# Shaping a minibinder against a DUF2203 protein

The starting design was a 91-residue minibinder that laid a four-stranded sheet and a neighboring helix against a mostly helical patch of its target, a DUF2203 domain-containing protein from Planctomycetia. All structures and binding outcomes here were computational estimates, and none was measured.

Target sequence: MSPNQTLKLFTIEQANASLPLVRAITSDLAELSSVVFERQRHLATISSGRELGEATDPYAEEVVHEQAELERQTARLHELIDELRALGAEPKNGPGGRIDLVDFPAEKDGRVIYLCWRLGEASVEHWHEIDAGFNGRRSVTDLVVEQVAEGSA

Starting binder: MRPIGVVIDAKGVSPEKVEKLKEAVREFLKKAPVILIIVFPDGDMEVVETPESPEAFAKNASGSVRLVINAKNFEEKLEKLKEMVEEEAAQ

Predicted structure:
């Protein structure tokens, strides 16, 4: 029997019970990840094709400011990710290009799967295989029916 | 009142300390909407909340104040929790 101590396995009930907190964290995370990605593109644009000189470059102060802001925001992004990981959950990039998916490790038939929740969904209603991602999402009704049969025995 | 979320990784945290945290949260439930999630080393999970906490978080998700507690920062974070709830409830 593998120890549970290195990976928390969620039930559907546990994942749903965590959602008030997970939703709050993921709301901040989705918003900030969009801002960070935009700032990265902006910084790349104002640095591209230009030689940055000390005294004569009018963009030098802007580049330094943008770099400092990016560093601060990236540190905050990591803090938000760590809040979800403290619960045992894992944030993922969503199809819209921001971090708005959360995977909860769970067990199905002796193997690990992910319960999956997207910001805006009312409850945890989907799961997928470890390597399937968002496009491989299936309804948790597959799991609930199977769990009920085993639990009632 | 701003909702307060606390998550604790109880790995390496004694049952006595976990009970202290739960007591502190119960003392604050009359002053602020709180949700505490305890993750135990065996994968079990306990949630402590008021009936109003899910609604408060739904209404003010981006306004929540959150703490992450583990064995290394337990005493520091417990004291910070007490300060935050007293400050929020002082109005």
């Amino acid at each position: 029997m593998s120890p549970n101590q290195t990976l928390k396995l969620f039930t559907i009930e546990q994942a749903n019970a965590s959602l008030p907190l997970v939703r709050a964290i993921t709301s901040d995370l989705a918003e900030l990840s969009s801002v960070v990605f935009e700032r990265q593109r902006h910084l790349a644009t104002i640095s591209s094709g230009r030689e940055l000189g000390e005294a004569t470059d009018p963009y030098a102060e802007e580049v330094v400011h943008e770099q400092a802001e990016l560093e601060r925001q990236t540190a905050r992004l990591h803090e938000l990710i760590d809040e979800l990981r403290a619960l045992g959950a894992e944030p993922k990039n969503g199809p819209g290009g921001r971090i708005d998916l959360v995977d909860f490790p769970a067990e199905k038939d002796g193997r690990v799967i992910y319960l999956c929740w997207r910001l805006g969904e009312a409850s945890v209603e989907h799961w997928h295989e470890i390597d399937a991602g968002f496009n491989g999402r299936r309804s948790v009704t597959d799991l609930v029916v199977e769990q009920v049969a085993e639990g009632s025995a | 009142m701003r909702p307060i979320g606390v998550v604790i990784d109880a790995k390496g945290v004694s049952p006595e300390k976990v009970e202290k945290l739960k007591e502190a949260v119960r003392e604050f439930l009359k002053k602020a909407p709180v949700i505490l999630i305890i993750v135990f080393p065996d994968g079990d999970m306990e949630v402590v909340e008021t009936p109003e906490s899910p609604e408060a978080f739904a209404k003010n998700a981006s306004g929540s104040v959150r703490l992450v507690i583990n064995a290394k920062n337990f005493e520091e974070k417990l004291e910070k929790l007490k300060e935050m709830v007293e400050e929020e409830a002082a109005q």

Let us begin in the middle of the interface, where binder Val7, Ile37 and Val39 gathered around target Leu87, with Ile37 also reaching Ser18 and Leu21. Binder Ile35 and Phe57 covered target Pro20, and binder Ala61 rested on target Ala24.

At one edge, binder Gly43 made a backbone hydrogen bond to target Lys8, and binder Met45 lay against Lys8 and Gln14. At the other, binder Arg66 formed salt bridges with target Asp28 and Glu83, though it also sat near the like charge of target Arg76. Binder Val68 touched Glu83 as well.

## 1. p.Met45Tyr

We started with p.Met45Tyr, in the binder's third strand, and it scored far below the starting design. Methionine had touched target Lys8 and Gln14, whereas tyrosine kept Lys8 and traded Gln14 for Phe10. Farther away, binder Ile35 lost target Pro20 and binder Ala61 lost target Ala24. A rigid ring may have fitted this edge less easily than a flexible chain, shifting the whole binder. Methionine stayed.

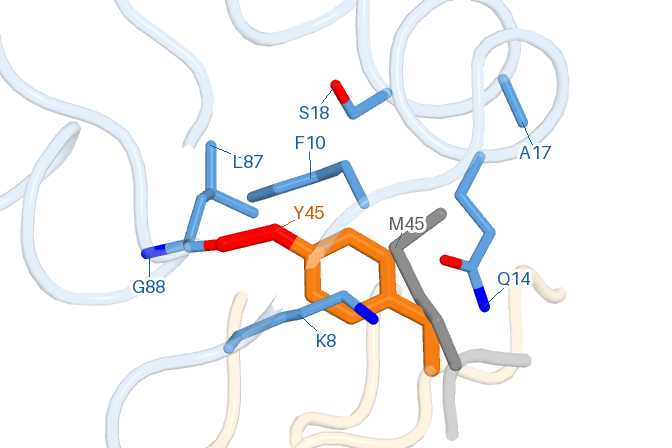
The p.Met45Tyr replacement, with the old side chain in gray, the new one in orange, and target residues including Lys8, Phe10 and Gln14 in blue. In every panel, a dashed line is a polar contact in that particular model; the text follows the consensus of the predictions, so the two can differ.

## 2. p.Ala58Trp + p.Ala61Ser

With p.Ala58Trp + p.Ala61Ser, predicted affinity was higher than at the start. Binder Ala58, in the second helix, had no lasting partner, while tryptophan reached target Pro20 and Ala24. In the nearby binder loop, Ser61 touched Ala24 just as alanine had. The pair added a broad ring and a small hydroxyl group, and this round alone could not divide the credit. Both entered the running best.

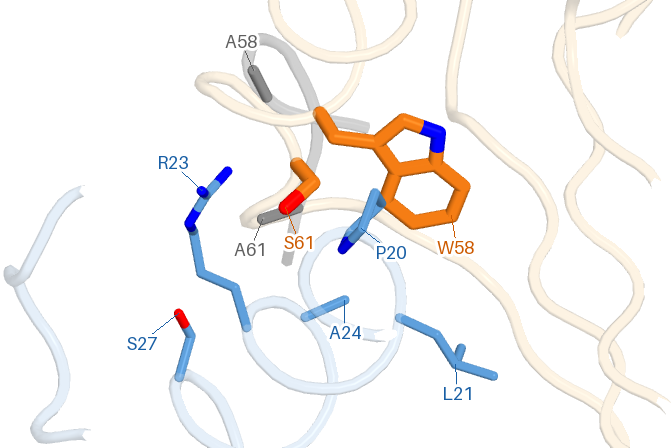
The p.Ala58Trp + p.Ala61Ser pair beside target Pro20, Leu21, Arg23, Ala24 and Ser27.

## 3. p.Ser61Ala

The reversal p.Ser61Ala was predicted to be severely damaging. Serine had sat against target Ala24, but with alanine the binder could not be placed reliably at all. So the serine mattered, at least with binder Trp58 present, and it was retained.

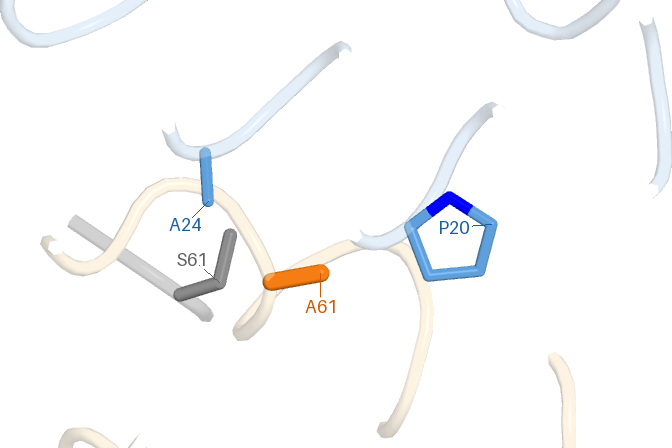
The p.Ser61Ala replacement near target Pro20 and Ala24.

## 4. p.Ile8Leu

Next came p.Ile8Leu, in the first strand, which scored above the running best and was carried forward. Neither side chain held a contact with the target. Elsewhere, binder Met45 gained target Ser18 and binder Val68 gained target Ala86, while binder Ile35 lost target Pro20. Moving the side chain's branch point perhaps adjusted the binder's own packing, and with it the seating of the sheet.

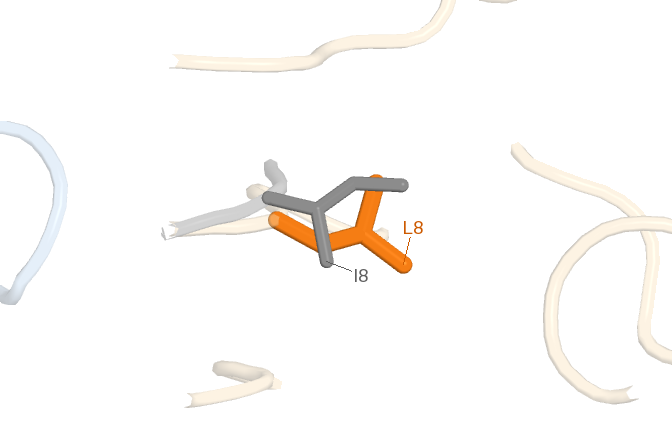
The p.Ile8Leu replacement, with no target residue near enough to be drawn.

## 5. p.Ser61Ala

On the new Leu8 background, p.Ser61Ala was computed to be strongly unfavorable. Here serine had no persistent target contact and alanine actually touched target Ala24, so the contacts did not explain the result. One possibility was that the hydroxyl steadied the binder's own loop, as serines often do through local hydrogen bonds. Ser61 remained.

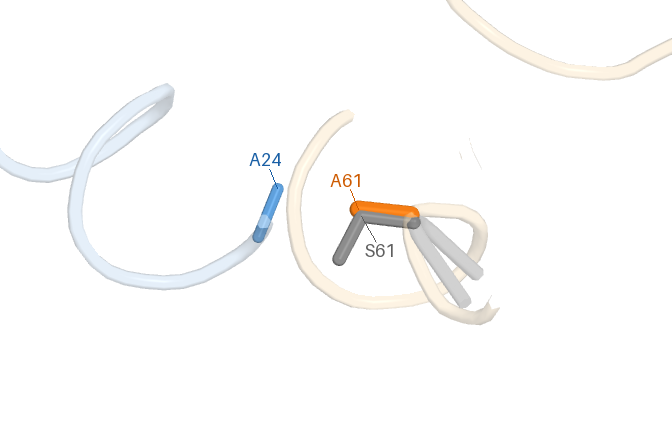
The p.Ser61Ala replacement next to target Ala24.

## 6. p.Val7Ile

The first-strand replacement p.Val7Ile was predicted to be tolerated, with no real gain. Valine already touched target Leu21, Ala86 and Leu87. Isoleucine kept those and added Glu83, while binder Ile35 picked up target Pro20 and Leu21. There seemed to be room for an extra carbon, but more contact did not mean a better prediction, and the running best kept valine.

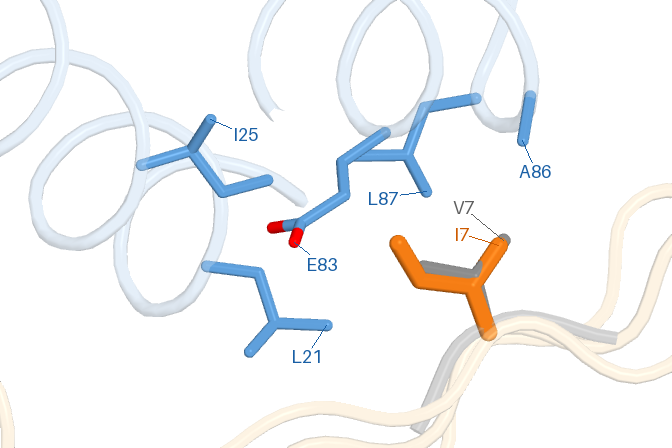
The p.Val7Ile replacement among target Leu21, Ile25, Glu83, Ala86 and Leu87.

## 7. p.Ser61Val

Back in the loop, p.Ser61Val scored far below the running best and was dropped. Serine had no regular partner on the target, yet the valine variant yielded no trustworthy binding arrangement. Valine and alanine differ in bulk but both lack a hydroxyl, which suggested that serine's polar group was what counted.

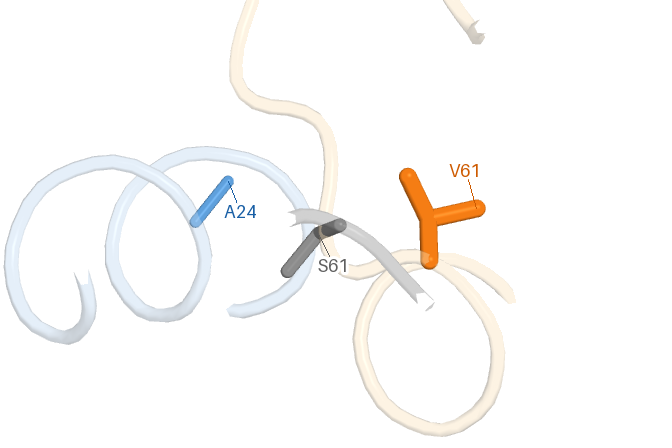
The p.Ser61Val variant laid onto the earlier design's pose, with target Ala24.

## 8. p.Val68Ala

Shortening a fourth-strand side chain through p.Val68Ala was expected to hurt a great deal. Valine had leaned on target Glu83 and Ala86, and alanine held neither, although binder Ile35 regained target Pro20. Valine's branched side chain probably filled space against the target helix, and it also generally suits a strand better than alanine does. Val68 was kept.

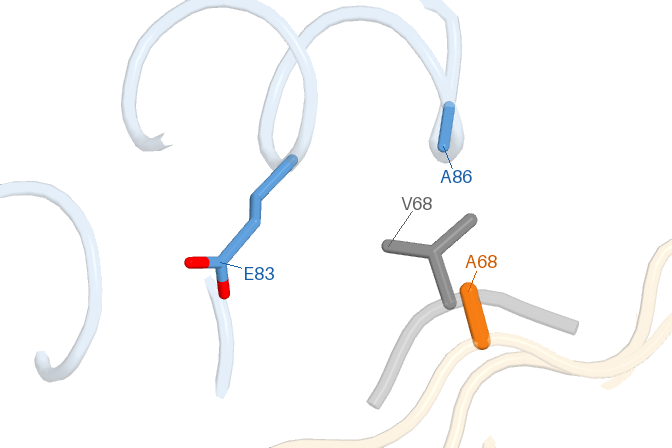
The p.Val68Ala replacement opposite target Glu83 and Ala86.

## 9. p.Pro54Val

In the second helix, p.Pro54Val was predicted to be advantageous, and it joined the running best. Proline had made no lasting target contact, and valine only grazed target Pro20. Around it, binder Phe57 gained target Pro20 and Leu21, and binder Ile35 gained Pro20. Meanwhile, binder Met45 lost target Ser18 and binder Trp58 lost target Ala24. Removing proline's backbone constraint may have let the helix settle differently.

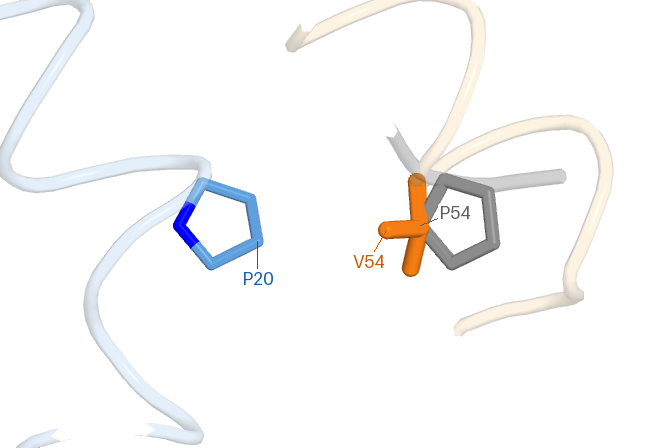
The p.Pro54Val replacement near target Pro20.

## 10. p.Val54Ala

At the same position, p.Val54Ala left predicted affinity about where it was. The light touch on target Pro20 disappeared, target Leu21 gained binder Ile35 but lost binder Arg66, and binder Trp58 reached target Leu19. Since alanine served about as well, the previous gain probably owed more to removing proline than to valine's own contact. The running best still carried Val54.

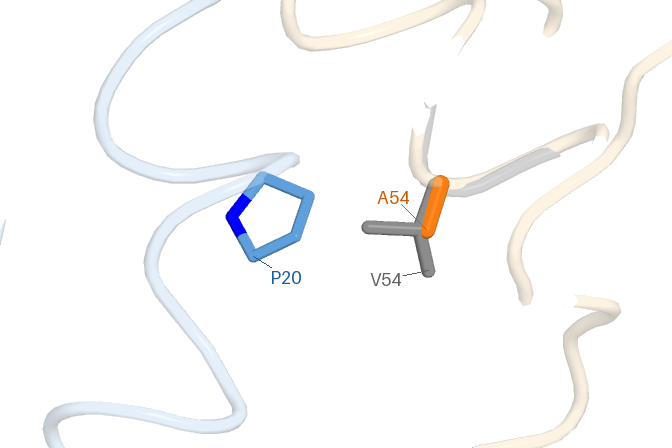
The p.Val54Ala replacement with target Pro20.

## 11. p.Val18Leu

The binder's first helix received p.Val18Leu, which scored about level with the running best. Neither residue engaged the target, and no other contacts changed. This conservative exchange away from the interface was not carried forward.

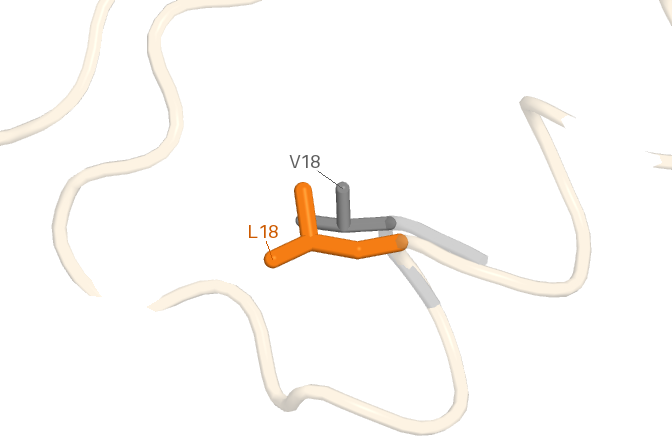
The p.Val18Leu replacement, with no target residue within drawing range.

## 12. p.Gly43Asn + p.Phe57Tyr

Together, p.Gly43Asn + p.Phe57Tyr were computed to be highly unfavorable. Binder Gly43 had supplied the backbone hydrogen bond to target Lys8, and binder Phe57 had covered target Pro20, Leu21 and Ala24. The variant had no dependable placement from which to read new contacts. Asparagine might have strained a backbone suited to glycine, or tyrosine might have pushed a hydroxyl into a nonpolar patch. Neither was tested alone, and neither was kept.

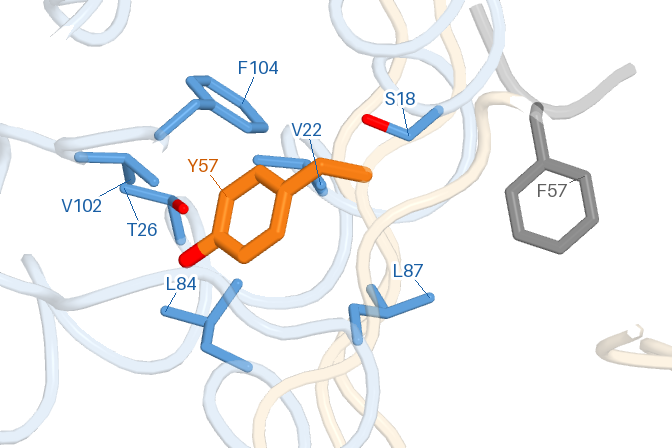
The p.Phe57Tyr replacement, overlaid on the earlier design's pose, with target residues including Ser18, Val22 and Leu87.

## 13. p.Pro51Glu + p.Trp58Ala

The second-helix pair p.Pro51Glu + p.Trp58Ala was expected to make little difference. Binder position 51 had no stable target contact in either form. Tryptophan had lain against target Arg23, with a backbone hydrogen bond to it, and alanine kept neither interaction. Target Leu21 again exchanged binder Arg66 for binder Ile35. The large ring therefore looked dispensable here, unless the glutamate offset its loss. The running best was unchanged.

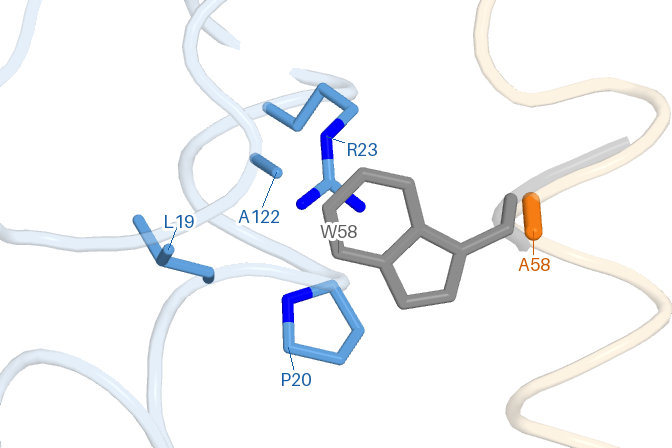
The p.Trp58Ala replacement beside target Leu19, Pro20, Arg23 and Ala122.

## 14. p.Met45Trp

With p.Met45Trp, predicted affinity was lower than for the running best. Tryptophan preserved methionine's contacts with target Lys8 and Gln14 and added Ala17, while binder Trp58 gained target Leu19, so lost contacts could not account for the decline. Taken with the tyrosine result, this suggested that the edge preferred a slender, flexible side chain to an aromatic one. Met45 stayed in place.

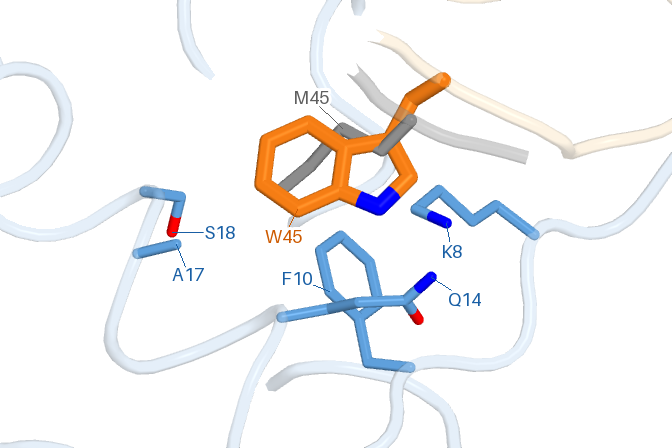
The p.Met45Trp replacement among target Lys8, Phe10, Gln14, Ala17 and Ser18.

## 15. p.Gly5Trp + p.Ile37Thr

In the first and second strands, p.Gly5Trp + p.Ile37Thr scored far below the running best and was set aside. Binder Gly5 had just brushed target Leu21, and binder Ile37 had nestled against target Ser18, Leu21 and Leu87. Afterward, the binder's position was uncertain. Tryptophan may have crowded a tight space, threonine may have weakened the hydrophobic center, or both.

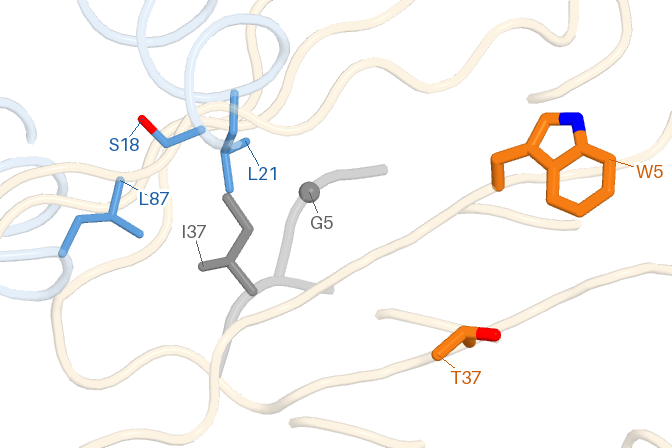
The p.Gly5Trp + p.Ile37Thr variant superimposed on the earlier design's pose, with target Ser18, Leu21 and Leu87.

## What the predictions favored

The best design overall came from round 9 and carried p.Ile8Leu + p.Pro54Val + p.Ala58Trp + p.Ala61Ser. It scored far above the start, and its interface was predicted with confidence.

Final binder: MRPIGVVLDAKGVSPEKVEKLKEAVREFLKKAPVILIIVFPDGDMEVVETPESVEAFWKNSSGSVRLVINAKNFEEKLEKLKEMVEEEAAQ

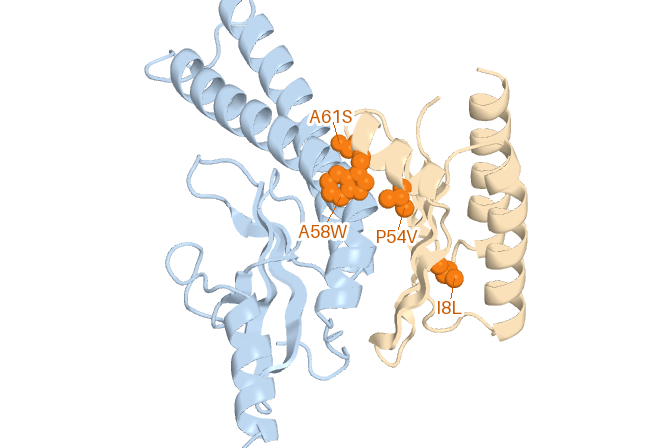
The whole final complex, with the target in pale blue, the binder in pale orange, and side chains that differ from the start as orange spheres.

So what did this target want from a binder? The predictions favored a hydrophobic face over target Pro20, Leu21, Ala86 and Leu87, built from binder Val7, Ile35, Ile37, Val39, Phe57 and Val68. Position 7 accepted valine or isoleucine, while position 68 strongly preferred valine to alanine. At the edges, the best design kept Gly43 and a flexible Met45 beside target Lys8, and Arg66, which was never varied, against target Asp28 and Glu83.

Binder residues with little direct contact mattered too. The predictions favored serine at 61, leucine at 8, and valine or alanine over proline at 54, whereas tryptophan at 58 appeared optional. They argued against tyrosine or tryptophan at 45, alanine or valine at 61, and the paired replacements that filled a glycine site while making a central hydrophobic residue more polar.